Designing a minibinder against a Bacteroidales Cof-like hydrolase

Our target was a Cof-like hydrolase from Bacteroidales, possibly just one domain of it, and the site combined helical, strand and loop surfaces.

The target sequence: MDDKTQHPINAAYRGTLMDTLGITFTHLSPGRTEAVMQVDKRVCQPFGLLHGGATLALAESVAGQGSLTLCTPDEMAAGIQVSGNHISPAKEGDQVHAVGTLVHQGRSSHIWNIDIFTSAGRLVSTVRVVNSILKRK

The starting binder, 76 residues long: SPEPLTAAQQRVLLNNLYFRVDFLRDSGDDSEDAREIIEIAEEMIEALESGDYDAEELEELIEELEEAIERYERRR

In silico complex, binder last:
């Protein structure tokens, strides 16, 4: 994990929501993207459980960067749908691991599935993200 | 000692650098801090696309970019 936190990709997120939430990408390949996020007070609801919205932000971040592995320099990816089912809680002190898998690569859209687990392997949430693929300028 | 980027890693990095440059230029922000971010990001893009760099050079540029972004965000 420490070797992957020094990865140039994570440095590029400085000053973004991914940095603010403490999202660290640990694997990037075509069709598969993985990230971790510590469950600390920043991402918890008032009673110390991981906020469902932070879980969706993690999933959308994973899908967004995943689509960029497939985009040419003149393309961009913009999220147009995030739909999640929150299966079980994660608590302050946990680490969650998001695994993004490409479900469909169309010419103008990508569909991703993101499953999010505790370090013990328990499913926290399953999320579907649709990204639109647009030309830059 | 840094490792070379994979093709997927390079593609993601390049796309994020392009987005940042385009965003700052389209924002109309003429500040010295915004210009510095653009200058460093463009130097990184050129190095990555040409392949004319080593891992130490890339790491130095990344540190410069992080510092420039931190200065920019602090003043906003």
């Amino acid at each position: 994990m420490d070797d992957k936190t020094q990865h140039p990709i994570n440095a590029a997120y400085r000053g973004t929501l991914m940095d603010t939430l403490g999202i660290t990408f640990t694997h990037l390949s075509p069709g598969r993207t993985e990230a971790v996020m510590q469950v600390d007070k920043r991402v918890c609801q008032p009673f110390g459980l991981l906020h469902g919205g932070a879980t969706l932000a993690l999933a959308e971040s994973v899908a967004g960067q995943g689509s960029l592995t497939l985009c040419t320099p003149d393309e961009m990816a913009a999220g147009i749908q995030v739909s999640g089912n929150h299966i079980s809680p994660a608590k302050e002190g946990d680490q969650v691991h998001a695994v993004g898998t490409l479900v469909h690569q169309g010419r103008s859209s990508h569909i991703w599935n993101i499953d999010i687990f505790t370090s013990a392997g328990r499913l926290v949430s399953t999320v579907r993200v649709v990204n639109s693929i647009l030309k830059r300028k | 000692s840094p490792e070379p980027l994979t093709a997927a890693q390079q593609r993601v990095l390049l796309n994020n650098l392009y987005f940042r440059v385009d965003f700052l230029r389209d924002s109309g922000d003429d500040s010295e801090d915004a210009r510095e971010i653009i200058e460093i990001a463009e130097e990184m893009i050129e190095a990555l696309e040409s392949g004319d760099y080593d891992a130490e050079e890339l790491e130095e540029l990344i540190e410069e970019l992080e510092e420039a972004i931190e200065r920019y965000e602090r003043r906003r």

Binder helix 1 lay across target Leu68 and Thr69, reaching Pro73, Met76 and Arg136. Helix 3 faced target Pro8, Ala11 and Arg14. All structures and binding effects here were predicted, not measured. Each trial made replacements in the parent, meaning the best design so far, and the parent stayed unless a variant beat it.

Trial 1. With D22S/E70N, the binder was predicted to bind about as strongly as the parent. Asp22 in helix 1 had formed a salt bridge with target Arg136, and Glu70 in helix 3 another with target Arg14. Ser22 made no steady contact and Asn70 only grazed Arg14, so neither bridge appeared essential in this parent.

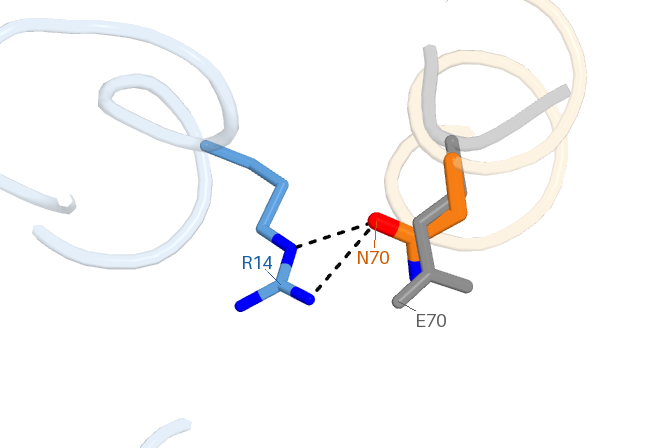
E70N beside target Arg14, with the old side chain gray, the new one orange and the target blue. Here and below, any dashes link polar atoms that lie close in one sampled model; the discussion ignores those that don't recur across predictions.

Trial 2. The F19A/R20W variant's predicted affinity sank below the parent's. In helix 1, Phe19 had packed against target Leu68, Met76 and Arg136, while Arg20 hydrogen-bonded to the backbone of target Arg14. The variant had no reliable pose, and either the lost ring or the bulky tryptophan could have been responsible.

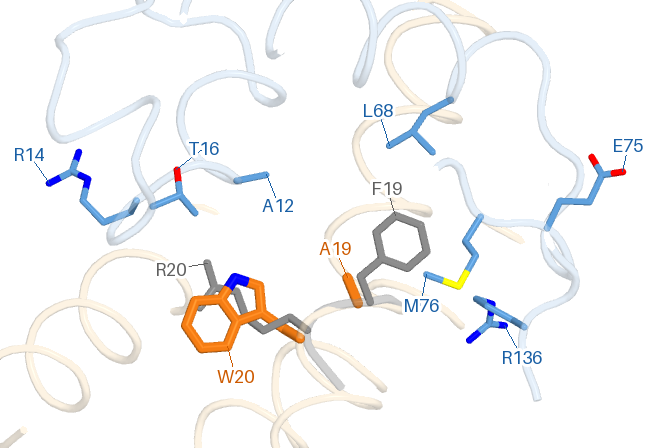
F19A/R20W overlaid on the parent's pose, with target Ala12, Arg14, Leu68, Met76 and Arg136.

Trial 3. Computed binding strength for F19M seemed level with the parent's. Methionine only brushed target Leu68, giving up the ring's broader packing. That suggested the ring itself was dispensable, at least with a sizeable hydrophobic substitute.

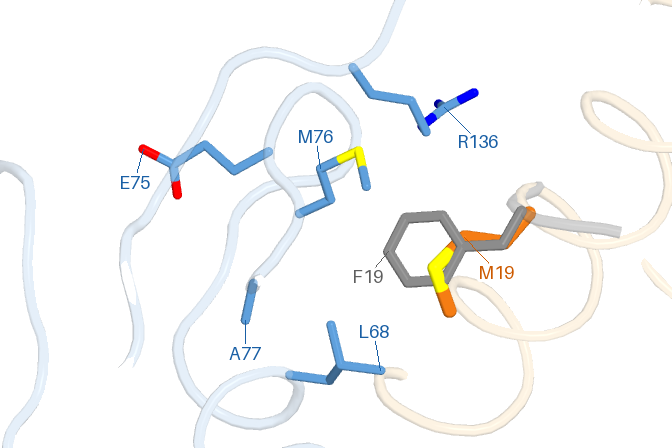
F19M among target Leu68, Glu75, Met76, Ala77 and Arg136.

Trial 4. Next came L65Y/E70D, which helped predicted binding and became the parent. In helix 3, Leu65 had made no steady contact, whereas Tyr65 just reached target Ala11. The shorter Asp70 kept the salt bridge to target Arg14, and binder Asn16 gained packing against target Ala12. This trial alone could not apportion the credit.

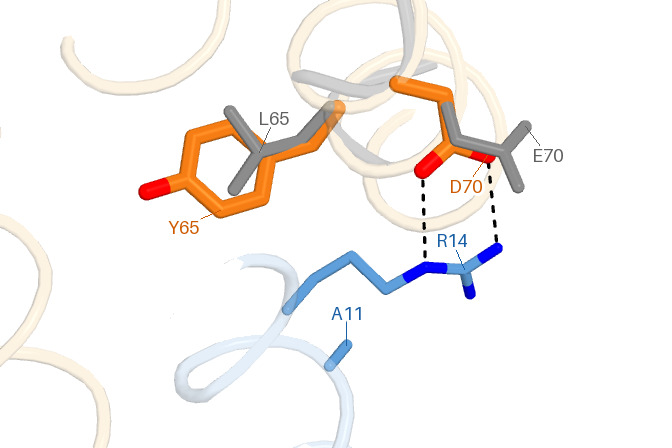
L65Y/E70D with target Ala11 and Arg14.

Trial 5. As for L5F/R11F, it bound far more loosely in the prediction. Leu5, in the binder's opening loop, had rested on target Pro8, and Arg11 in helix 1 on target Thr69 and Pro73. No dependable pose emerged. Two rigid rings may have been hard to accommodate, but neither replacement was tested alone.

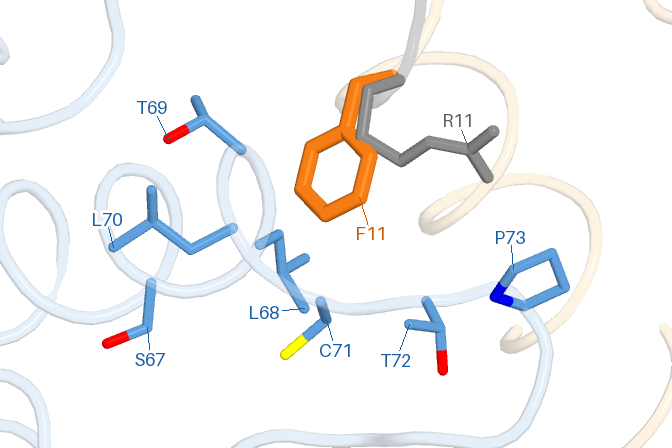
R11F overlaid on the parent's pose, beside target Ser67 through Pro73.

Trial 6. Given Y18L, the binder was expected to hold the target about as well as the parent. Tyr18 in helix 1 had packed against target Pro73 and Arg136, and leucine kept only Arg136. Binder Leu14 picked up Pro73, perhaps compensating.

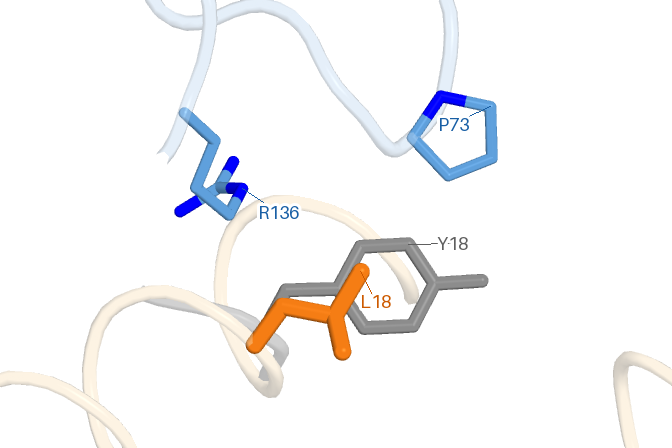
Y18L with target Pro73 and Arg136.

Trial 7. The Y65V variant's computed affinity fell below the parent's. Valine lost the tyrosine's light touch on target Ala11. It is shorter and, being beta-branched, less suited to a helix, so either reach or helix stability may have mattered.

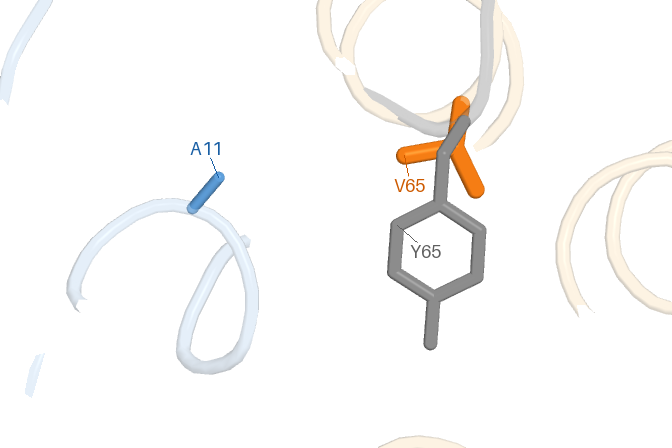
Y65V near target Ala11.

Trial 8. Predicted binding for L5Y looked level with the parent's. Tyrosine kept the loop's contact with target Pro8 and added target Thr5, without a net benefit. A ring could evidently fit here, which pointed suspicion at R11F in trial 5 without settling the matter.

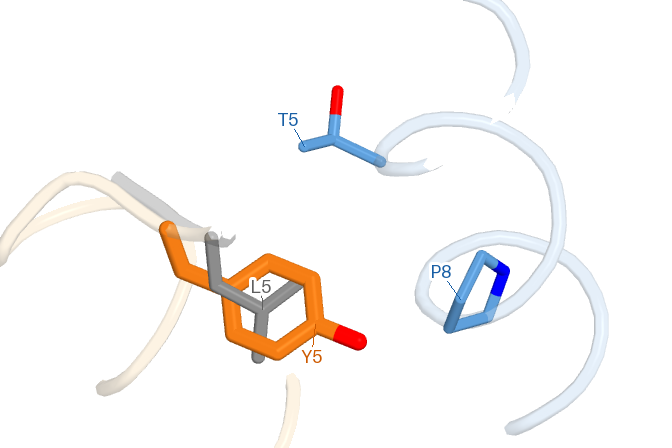
L5Y with target Thr5 and Pro8.

Trial 9. Y18L/D22L neither helped nor hurt modelled binding. Both leucines merely skimmed target Arg136, replacing the tyrosine's packing and the aspartate's salt bridge. Again, this end of helix 1 seemed tolerant.

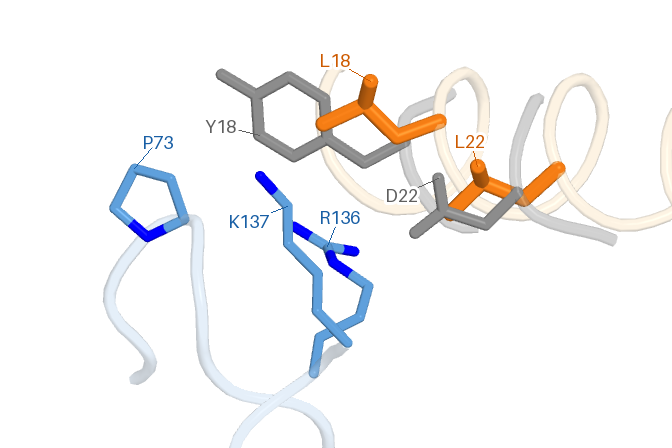
Y18L/D22L with target Pro73, Arg136 and Lys137.

Trial 10. For L13E/E73Y, the prediction was much looser binding. Leu13 in helix 1 had lightly touched target Pro8, Ile9 and Ala12, and Glu73 in helix 3 had grazed target Gly15. The variant could not be placed reliably. A charge against that nonpolar patch was a plausible cause, though the tyrosine could have contributed.

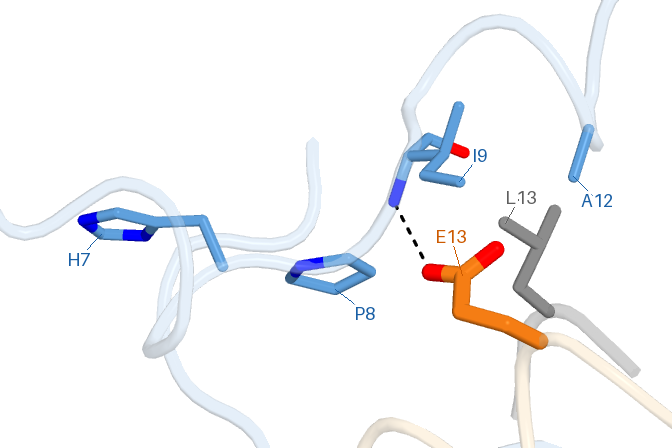
L13E with target His7, Pro8, Ile9 and Ala12.

Trial 11. With L13F, the binder was predicted to bind much as the parent did. The ring packed more fully against target Ile9 and Ala12, but binder Val12 lost target Leu28. The patch apparently accepted a larger hydrophobe without rewarding it.

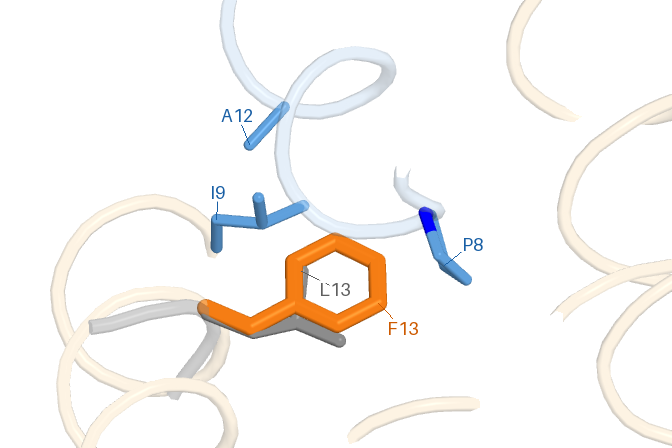
L13F with target Pro8, Ile9 and Ala12.

Trial 12. The N16H/E66K variant's predicted affinity dropped far below the parent's. Asn16 in helix 1 had packed against target Ala12 and hydrogen-bonded to target Gln65. Glu66 in helix 3 had lain against target Ala11 and Arg14, forming a salt bridge with the latter. No trustworthy pose remained. Lysine might have repelled the arginine, or histidine crowded the asparagine's space.

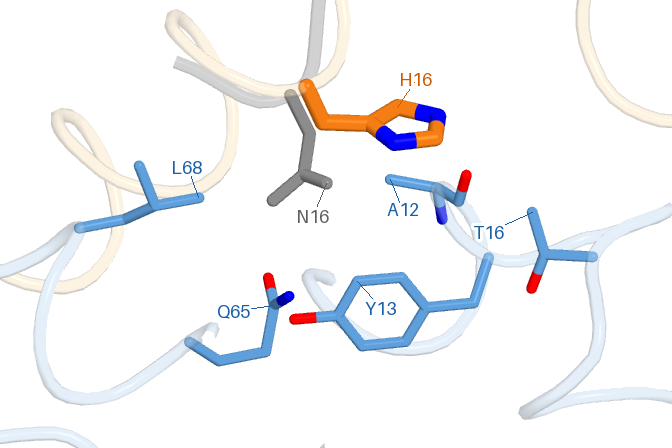
N16H with target Ala12, Tyr13, Thr16, Gln65 and Leu68.

Trial 13. Computed binding strength for D70Q seemed lower than the parent's. Neutral glutamine still packed against target Arg14 but lost the salt bridge. The charge probably helped in this parent, although neutral Asn70 had been tolerated in trial 1, in a different background.

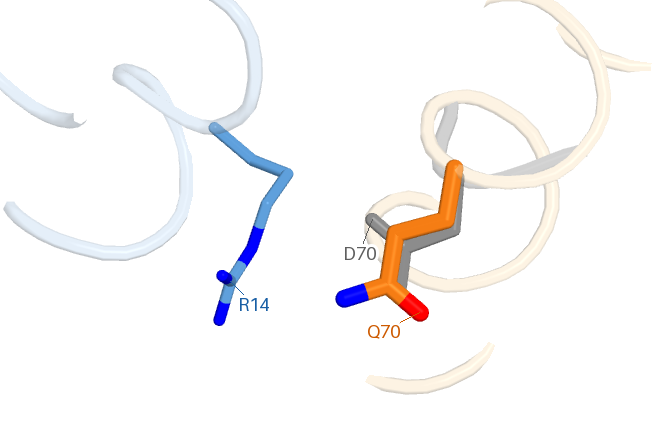
D70Q beside target Arg14.

Trial 14. We then had Q9E, which improved predicted binding and was carried forward. Early in helix 1, glutamate kept glutamine's hydrogen bond and packing with target His7, while trading contact with target Ile9 for Leu28. A carboxylate may have suited the histidine better, but the contacts did not clearly explain the gain.

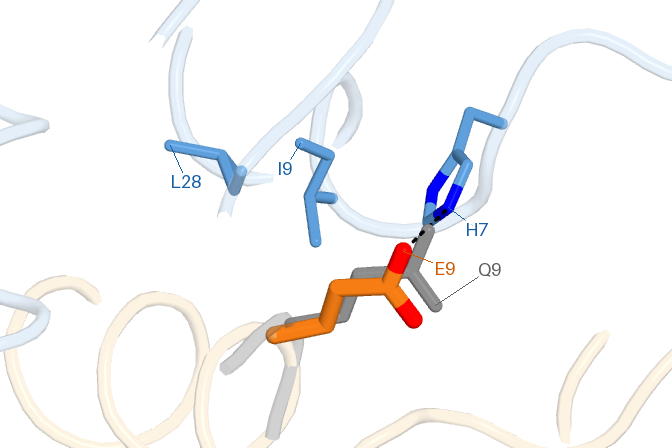
Q9E with target His7, Ile9 and Leu28.

Trial 15. As for E66D, it was modelled as binding far more loosely. Aspartate retained the salt bridge and packing with target Arg14 but lost target Ala11. Charge alone was apparently insufficient. Glutamate's extra methylene may have allowed a better fit, though so small a contact change hardly explained so large a loss.

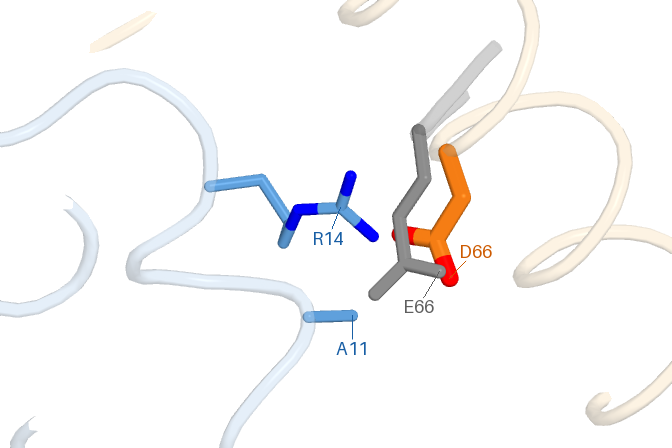
E66D with target Ala11 and Arg14.

Trial 16. Edited by I62A, the binder was predicted to bind more strongly, and this became the parent. Ile62 in helix 3 had packed against target Pro8 and Ala11, and alanine kept only Pro8. However, binder Leu58 now reached Pro8, Tyr65 settled against Ala11, and Arg20 hydrogen-bonded to the backbone of target Ala12. Removing bulk probably let the helix sit closer.

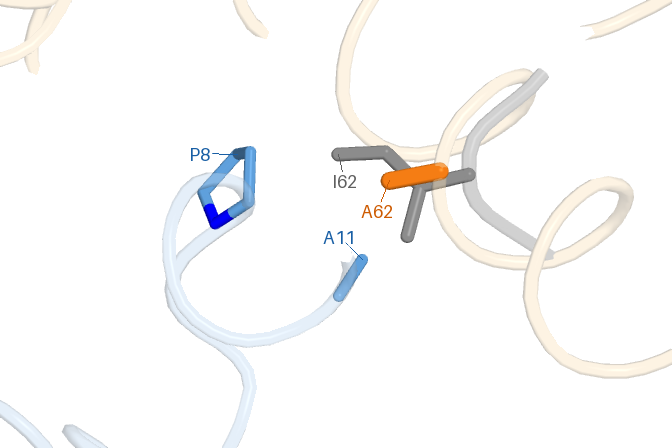
I62A with target Pro8 and Ala11.

Trial 17. The L58E variant's expected affinity slipped below the parent's. Leucine had packed against target Pro8 from helix 3, whereas glutamate made no steady contact. The proline's nonpolar ring presumably offered little to a carboxylate.

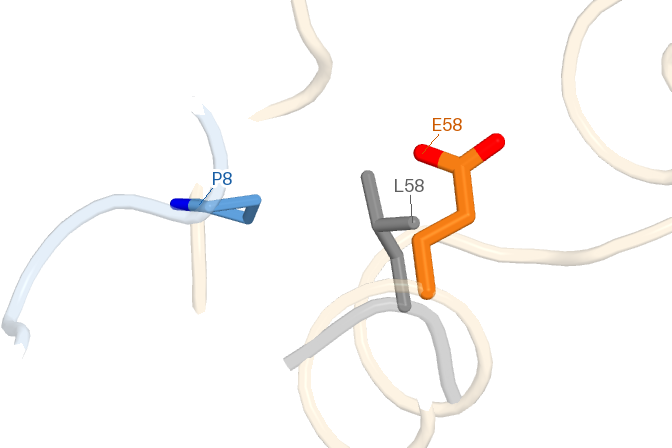
L58E near target Pro8.

Trial 18. Predicted binding for L5N appeared weaker than the parent's. Leu5, by now resting on target His7, gave way to an asparagine against target Ser29. Since tyrosine had been tolerated, this loop position seemed to prefer a larger, more hydrophobic side chain.

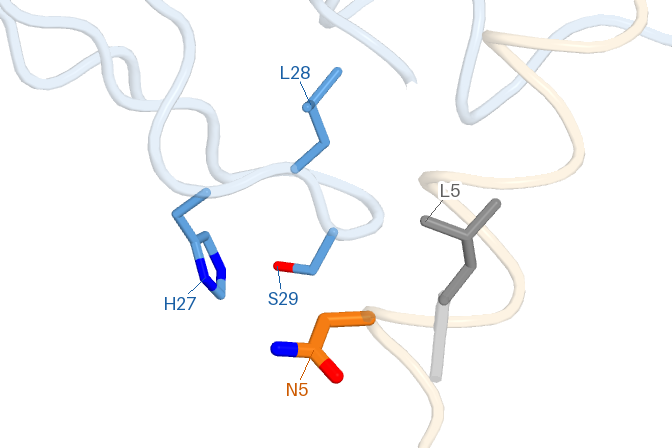
L5N with target His27, Leu28 and Ser29, the old binder overlaid on the new pose.

Trial 19. N15L/E59V helped computed binding and was kept. In helix 1, Asn15 had packed against target Leu68, and leucine added target Pro73. In helix 3, Val59 packed against target Pro8, which glutamate had only grazed. Both put nonpolar side chains against nonpolar surfaces, though their separate contributions were unknown.

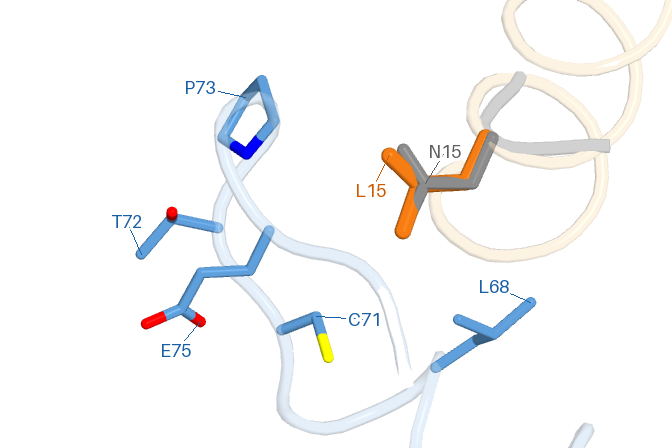
N15L with target Leu68, Cys71, Thr72, Pro73 and Glu75.

That variant was the overall best, carrying Q9E/N15L/E59V/I62A/L65Y/E70D. It was predicted to bind far better than the starting design, with a confidently modelled interface.

The final sequence: SPEPLTAAEQRVLLLNLYFRVDFLRDSGDDSEDAREIIEIAEEMIEALESGDYDAEELVELAEEYEEAIDRYERRR

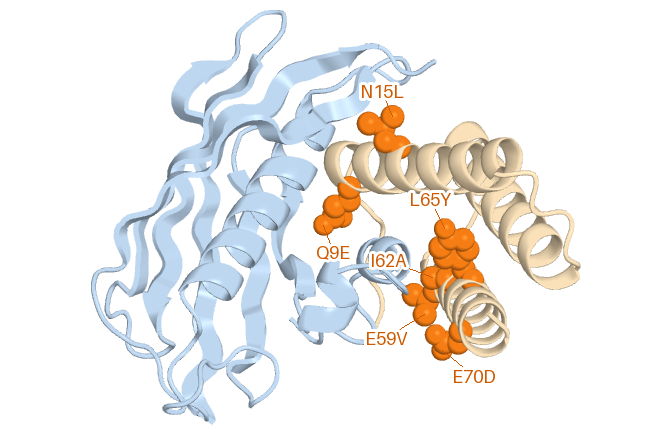
The final complex, with the target pale blue, the binder pale orange and side chains changed from the start as orange spheres.

So what did this target want? Along helix 3, the predictions favored nonpolar packing around target Pro8, from binder Leu58, Val59 and a small Ala62, with Tyr65 against target Ala11. At target Arg14 they favored two acids, a full-length Glu66 and Asp70.

Along helix 1, they favored Glu9 near target His7 and Leu28. The best design laid hydrophobic Val12, Leu13, Leu15 and Phe19 across target Ile9, Leu28, Leu68, Pro73 and Met76, and retained hydrogen bonds from binder Arg11, Asn16 and Arg20. Binder positions 18 and 22, by target Arg136, were forgiving.

The predictions argued against shortening binder Glu66, neutralizing Asp70, charging position 58, or using valine at 65 or asparagine at 5. They also counselled caution with a charge at 13, lysine at 66, alanine at 19, and rings at 11, 16, 20 or 73, though those were only tried in pairs.